# Designing a minibinder against a Nostocales monooxygenase

Target, a monooxygenase from Nostocales (possibly one domain of it): MGLKLLQINFPFNGPWGNEMAQAYSELAHKLSETPGLLCKIWIENPNYGETGGIYLFEDTSSLDTFLTEHITRLKSFGIENISAKQFDVNEQLTQITGEKLNWGTFSS

Starting minibinder, 72 residues: SSREEEKERRIAAIRAEIEALIEEIKALGDEKVYRKLLPIRERVKGEDALWALTPYLSHVKMELERVKEEQQ

Co-folded model of the target and the binder:
């Protein structure tokens, strides 16, 4: 079983940048404890009014467990119109383009 | 410990701020937003984790800003 990617996006009115980091740092620390989560890239676009994350998981089971919990959590925060998509990672191609990020530390 | 006392103080302050912001929205007359926030007000009463409370606070702050902008 290869690496899995979860992409979540939703409409968002802020905060952005440093204010986002201050408001969400406690959640980020909690998320770092998620079983099977290798990395979350926090993404934001103030011009589109949109935020979300790109999550890299070591397997499908960890991703599915997290997704169920996280969608419920996001809804409890008042977030609506959540887009969630799952992808397989093409590890062979990603390793070629991932040299500067030490991609090999994610592959098992 | 004083670390745990500071955490409890932060939690109480965040809960109080959320309640005050929701009451401000009510005072501004935006009934639709106010009703949307009532479930959050109830969830916050039972929430003891900073990692959950700070996103609630952030959301309520943004809703108040939106209500104020719509009234301009």
């Amino acid at each position: 079983m290869g690496l899995k990617l979860l992409q979540i996006n939703f409409p968002f009115n802020g905060p952005w940048g440093n204010e986002m980091a201050q408001a969400y740092s406690e959640l980020a620390h909690k998320l770092s404890e998620t079983p099977g989560l290798l990395c979350k890239i926090w993404i934001e676009n103030p011009n589109y009014g949109e935020t979300g994350g790109i999550y890299l998981f070591e397997d499908t089971s960890s991703l599915d467990t997290f997704l169920t919990e996280h969608i419920t959590r996001l809804k409890s925060f008042g977030i609506e119109n959540i887009s969630a998509k799952q992808f397989d990672v093409n590890e062979q191609l990603t390793q070629i383009t991932g040299e500067k990020l030490n991609w090999g530390t994610f592959s098992s | 410990s004083s670390r745990e006392e500071e955490k409890e103080r932060r939690i109480a302050a965040i809960r109080a701020e959320i309640e005050a912001l929701i009451e401000e929205i009510k005072a501004l007359g935006d009934e639709k937003v106010y009703r949307k926030l009532l479930p959050i007000r109830e969830r916050v009463k039972g929430e003891d984790a900073l990692w959950a409370l700070t996103p609630y606070l952030s959301h309520v702050k943004m809703e108040l800003e939106r209500v104020k902008e719509e009234q301009q």

The site on the target comprised a loop around Asn13 and Pro15, a helix carrying Tyr24 and Glu26, and another carrying Arg73, Ser76 and Phe77. The starting binder met it mainly through helix 3, with an arginine reaching in from each of helices 1 and 2.

All structures and binding outcomes here came from computational prediction, and none was measured. Each variant was compared with the baseline, meaning the best design up to that point.

## Variant 1

With p.Leu50Met and p.Tyr56Glu, predicted binding was weaker, and both were dropped. Binder Leu50 had rested against target Glu26, while Tyr56 had hydrogen-bonded to target Ser76 and touched Phe77. The variant could not be placed reliably, but a charge beside that phenyl ring may have been costly.

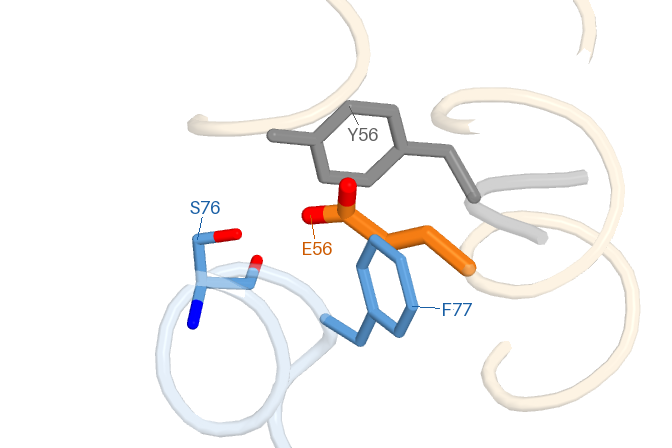
Binder p.Tyr56Glu is shown with the old side chain gray, the new one orange, and target Ser76 and Phe77 blue. Throughout, dashed lines are the polar contacts of just the one model drawn; a bond that most other predictions lack is treated as absent in the text.

## Variant 2

Together, p.Pro55Asp, p.Met62Leu and p.Arg66His left predicted binding about the same and were not kept. The binder shifted: Asp55 paired with target Arg73 but lacked proline's contact with target Tyr24, which Leu62 now reached. His66 made no lasting contact. Binder Arg10 lost its salt bridge to target Glu26, so gains and losses may have cancelled.

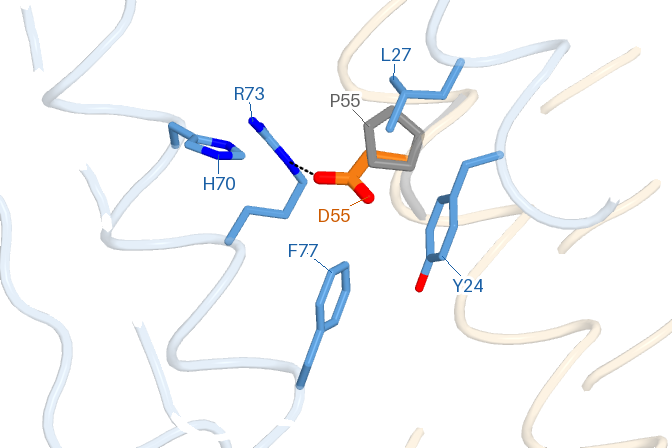
Binder p.Pro55Asp appears with target Tyr24, Arg73 and Phe77, the old binder overlaid on the new pose.

## Variant 3

The mutations p.Lys36Arg, p.Ser58Asp and p.His59Phe were predicted to impair binding and were discarded. No dependable pose emerged. Phenylalanine could not reproduce the hydrogen bond from binder His59 to the backbone of target Phe77, and Asp58 put a charge where serine had grazed target Pro15 and Tyr24. Either could have mattered.

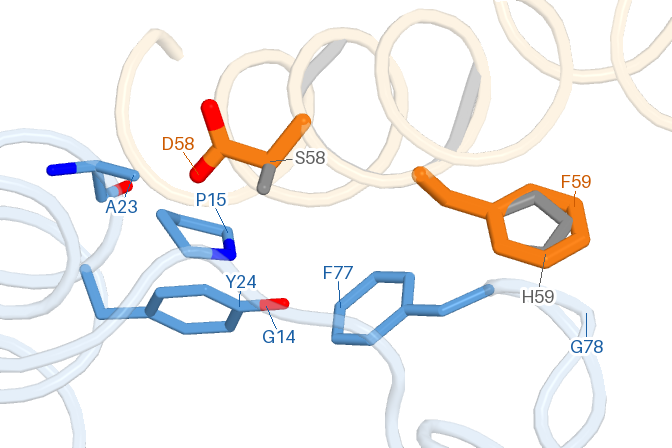
Binder p.His59Phe and p.Ser58Asp are overlaid on the earlier pose, with target Pro15, Tyr24 and Phe77.

## Variant 4

Predicted affinity was lower with p.Lys36Asn and p.Trp51Gln, so the baseline stood. Binder Lys36 had no stable partner, whereas Trp51 had lain across target Glu26, Leu27, Lys30 and Arg73. Losing that broad ring seemed the likelier cause, although the variant's placement was uncertain.

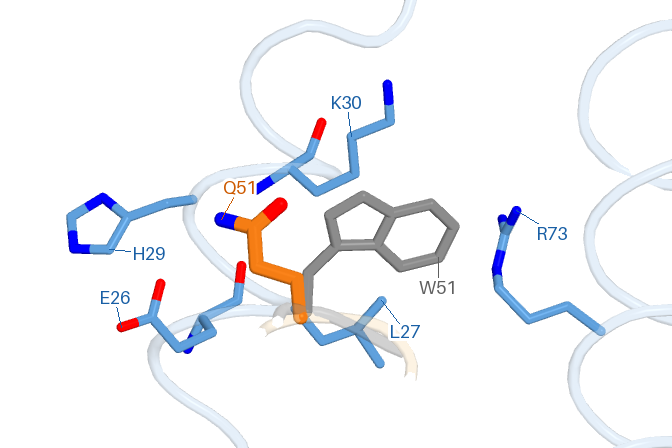
Binder p.Trp51Gln is overlaid on the earlier pose, with target Glu26, Leu27, Lys30 and Arg73.

## Variant 5

Carrying p.Arg10Glu and p.Met62Leu, this variant was expected to be a weaker binder and was set aside. Binder Met62 had touched target Asn13, Gly14 and Pro15, and Arg10 had paired with target Glu26. No clear pose formed, but leucine had appeared in the neutral variant 2, casting more suspicion on the charge reversal.

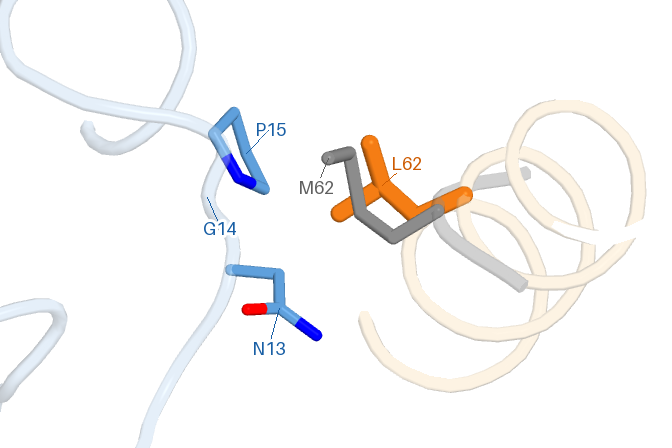
Binder p.Met62Leu is shown with target Asn13, Gly14 and Pro15.

## Variant 6

Combining p.Trp51Asn with p.Ala52Val weakened predicted binding, and neither was retained. The complex was not modelled with confidence. As in variant 4, a small amide probably could not replace tryptophan against target Leu27 and its neighbours, though added bulk where binder Ala52 had brushed target Phe77 may have contributed.

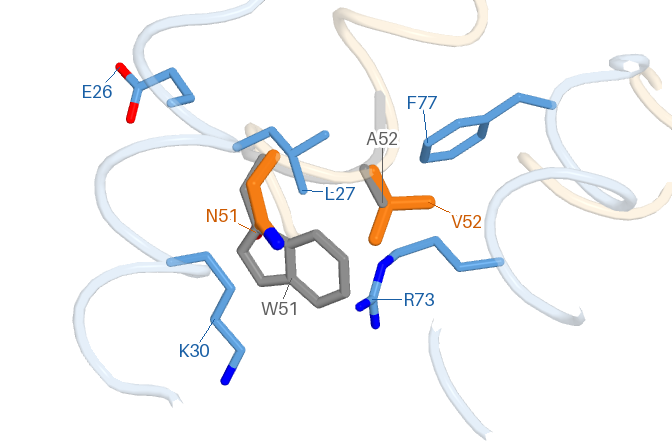
Binder p.Trp51Asn and p.Ala52Val are overlaid on the earlier pose, with target Leu27, Arg73 and Phe77.

## Variant 7

With p.Arg43Lys, p.Pro55Met and p.Tyr56Phe, predicted binding was much stronger, and all three entered the baseline. Binder Met55 kept proline's contacts with target Tyr24 and Phe77 and also reached Leu74 and Ile79. Lys43 lay against target Ser76 and Phe77, while Phe56 gave up the hydrogen bond to Ser76.

The pose shifted, bringing binder Ile40 and Val44 onto target Phe77, and binder Lys7 replaced Arg10 opposite target Glu26. Fuller burial of the hydrophobic patch plausibly explained the gain, though no mutation was tested alone.

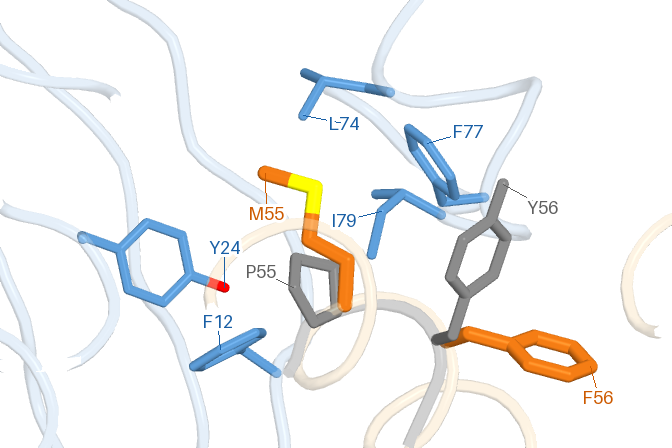
Binder p.Pro55Met and p.Tyr56Phe appear with target Tyr24, Leu74, Phe77 and Ile79, the old binder overlaid on the new pose.

## Variant 8

Predicted affinity was far lower after p.Lys36His and p.Lys43Leu, which were rejected. In the new baseline, binder Lys36 had formed a salt bridge with target Glu80, which histidine only skimmed. Leu43 still met target Ser76 but no longer Phe77. Both positions may have benefited from lysine's reach.

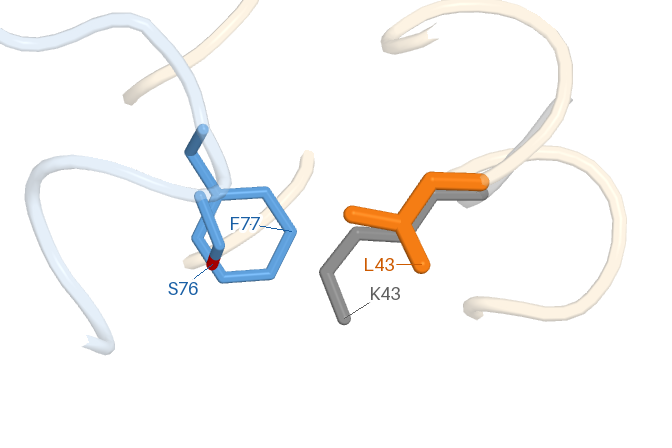
Binder p.Lys43Leu is shown with target Ser76 and Phe77.

## Variant 9

The set p.Ala52Leu, p.Lys61Ala and p.Glu63Arg was predicted to impair binding severely and was dropped. Binder Ala52 had sat against target Phe77, Lys61 against target Asn13, and Glu63 near the like-charged target Glu80. Crowding by leucine may have outweighed any relief of repulsion, but there was no trustworthy pose to check.

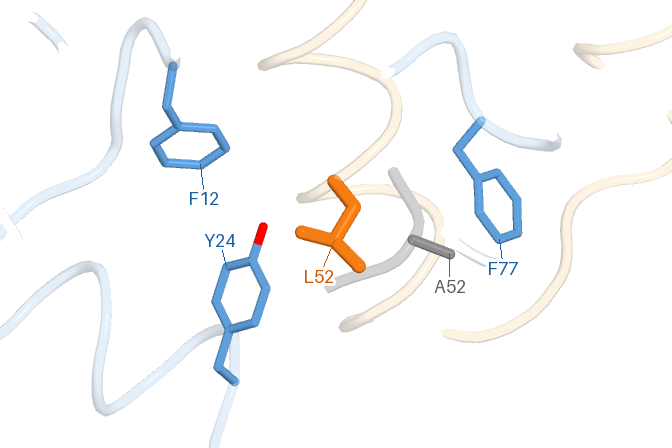
Binder p.Ala52Leu is overlaid on the earlier pose, with target Phe12, Tyr24 and Phe77.

## Variant 10

Introducing p.Arg10Ile and p.Ser58Leu made predicted binding much weaker, leaving the baseline unchanged. Binder Arg10 had hydrogen-bonded to target Gln22, and Ser58 to the backbone of target Asn13. Neither new side chain could make such bonds, and leucine may have crowded the loop, although the binding mode was unresolved.

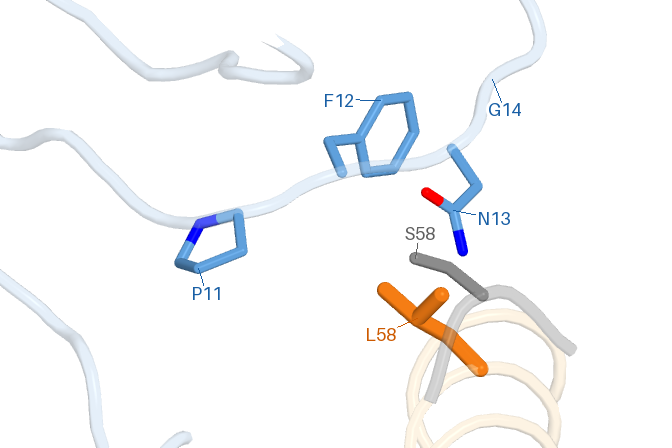
Binder p.Ser58Leu is shown with target Pro11, Phe12, Asn13 and Gly14.

## Variant 11

The variant with p.Thr54Ser and p.His59Val was expected to be a stronger binder and became the baseline. Binder Ser54 kept the hydrogen bond to target Tyr24. Val59 traded histidine's hydrogen bond with the backbone of target Gly78 for contact with Ile79, and binder Met62 gained target Asn13. A compact nonpolar side chain may have suited this edge of the patch.

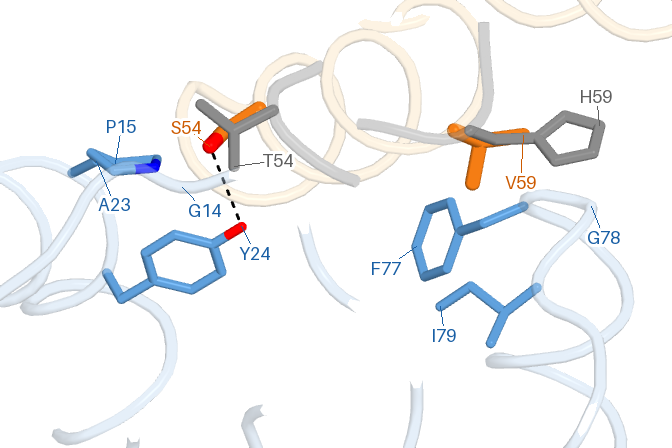
Binder p.Thr54Ser and p.His59Val are shown with target Tyr24, Gly78 and Ile79.

## Variant 12

With p.Lys36Arg and p.Lys43Gly, predicted affinity was lower, so both lysines stayed. Despite its charge, binder Arg36 did not keep the salt bridge to target Glu80, and Gly43 lost the hydrogen bond to the backbone of target Ser76. Glycine may also have loosened helix 2.

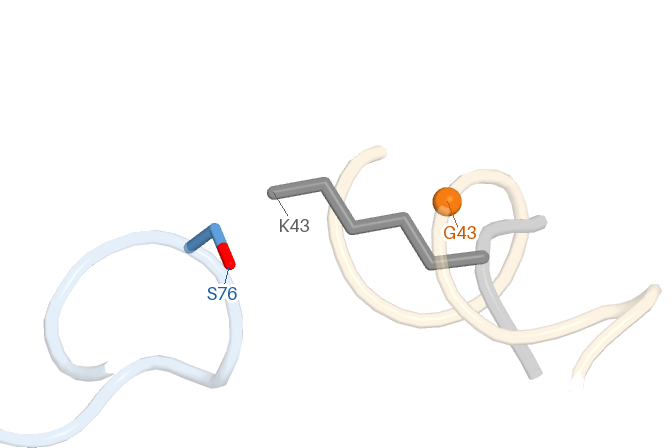
Binder p.Lys43Gly is shown with target Ser76.

## Variant 13

The pair p.Ser54His and p.Lys61Thr was predicted to improve binding and was carried forward. Binder His54 lost serine's hydrogen bond but spread over target Pro15, Ala23 and Tyr24, and the backbone of binder Trp51 now bonded to that tyrosine. Thr61 touched target Asn13 as lysine had, making histidine's wider coverage the likelier explanation.

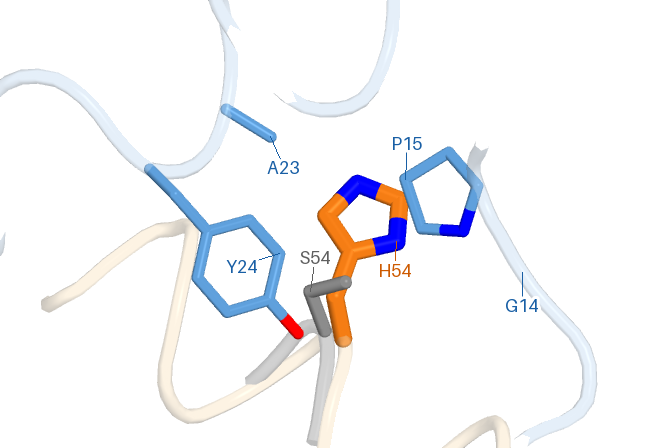
Binder p.Ser54His is shown with target Pro15, Ala23 and Tyr24.

## Variant 14

Predicted binding was far weaker with p.Leu38Glu, p.Ala52Glu and p.His54Val, and none was adopted. Binder position 38 stayed clear of the target. Glu52 gained a salt bridge to target Arg73 but set a charge against Phe77, perhaps at greater cost. Val54 exchanged target Ala23 for Phe12, and the bond from binder Trp51 to target Tyr24 disappeared.

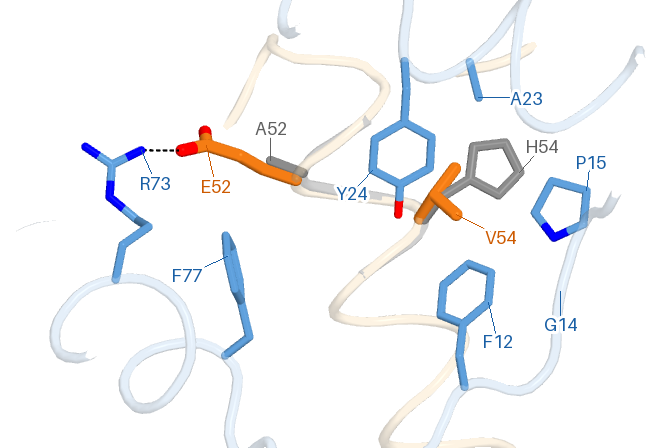
Binder p.His54Val and p.Ala52Glu are shown with target Pro15, Tyr24, Arg73 and Phe77.

## Variant 15

Adding p.Lys43Arg and p.Met62Gln lowered predicted affinity, and the baseline held. Binder Arg43 made a further hydrogen bond to target Ser76, and Gln62 bonded to target Asn13 and the Pro11 backbone. These gains did not explain the result. Lost nonpolar contacts, from binder Met62 to target Phe12 and binder His54 to target Ala23, may have counted for more.

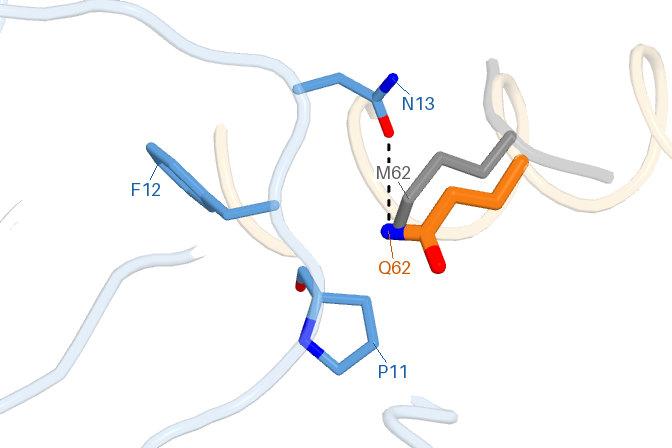
Binder p.Met62Gln is shown with target Pro11, Phe12 and Asn13.

## Variant 16

A much weaker binder was expected from p.Ile40Lys and p.Met55Val, so both were discarded. Binder Val55 touched target Tyr24, Phe77 and Ile79 but fell short of Phe10, which methionine had reached. Lys40 lay against target Gly78, and binder Phe56 lost target Phe77. Shallower filling of the patch, or the new charge beside it, could have been responsible.

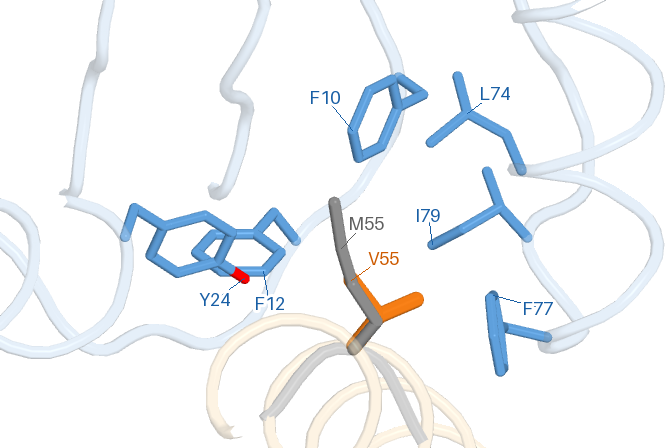
Binder p.Met55Val is shown with target Phe10, Tyr24, Phe77 and Ile79.

## Variant 17

The mutations p.His54Trp and p.Met55Glu were predicted to impair binding greatly and were not kept. No convincing pose was found. Glutamate probably suited methionine's place among target Phe10, Tyr24 and Phe77 poorly; the aspartate in variant 2 had found a charged partner in a different pose. Tryptophan may also have overfilled histidine's space beside target Pro15.

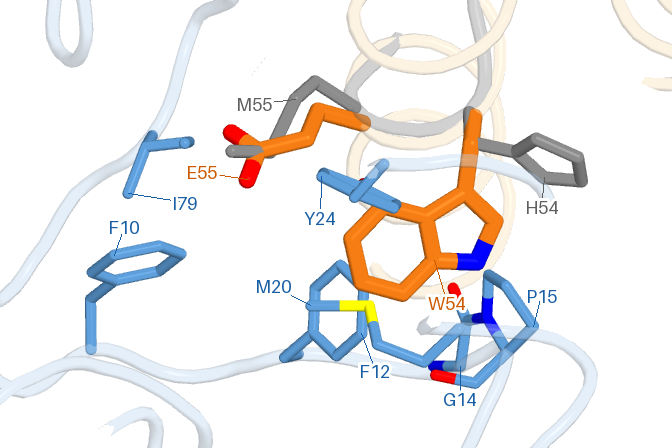
Binder p.Met55Glu and p.His54Trp are overlaid on the earlier pose, with target Phe10, Pro15 and Tyr24.

## Variant 18

With p.Ala52Leu and p.Glu65Lys, predicted affinity was far lower, and the pair was rejected. Binder Glu65 had only grazed target Asn13, whereas Ala52 had fitted against target Phe77. As in variant 9, no reliable complex emerged, again suggesting too little room for leucine.

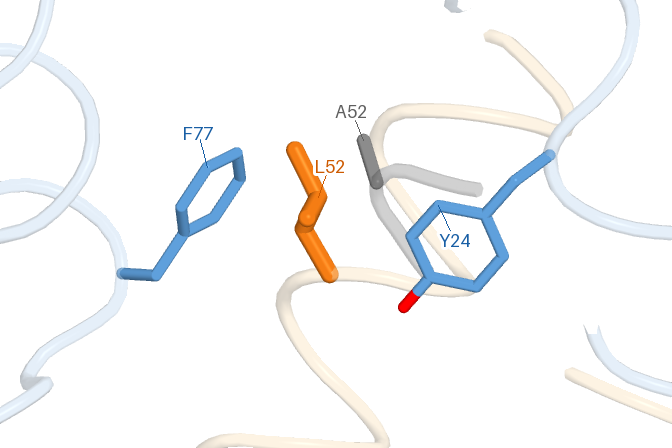
Binder p.Ala52Leu is overlaid on the earlier pose, with target Tyr24 and Phe77.

## The final design and what the target wants

Variant 13 was the best overall, with much stronger predicted binding than the start and a confidently modelled interface. Its net mutations were p.Arg43Lys, p.Thr54His, p.Pro55Met, p.Tyr56Phe, p.His59Val and p.Lys61Thr.

Final sequence: SSREEEKERRIAAIRAEIEALIEEIKALGDEKVYRKLLPIREKVKGEDALWALHMFLSVVTMELERVKEEQQ

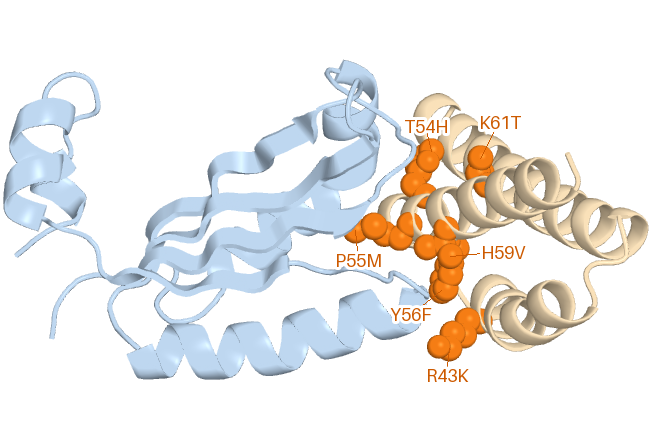
The final complex shows the target in pale blue and the binder in pale orange, with side chains changed from the start as orange spheres.

The predictions favored a largely nonpolar face on binder helix 3 over target Tyr24 and Phe77: broad Trp51, small Ala52, a medium-sized ring at 54, long and uncharged Met55, aromatic Phe56 and compact Val59. Along the target's Pro11 to Asn13 loop, they favored a small hydrogen-bonding residue at binder position 58 and methionine at 62. At the rim, binder Lys7, Lys36 and Lys43 engaged target Glu26, Glu80 and the Ser76 backbone, respectively.

Because mutations always came in groups, these preferences remained inferences. The predictions argued against bulk at binder positions 52 and 58, shrinking 51 or 55, burying charge in the aromatic patch, replacing Lys36 and Lys43, and trading nonpolar contact for extra hydrogen bonds.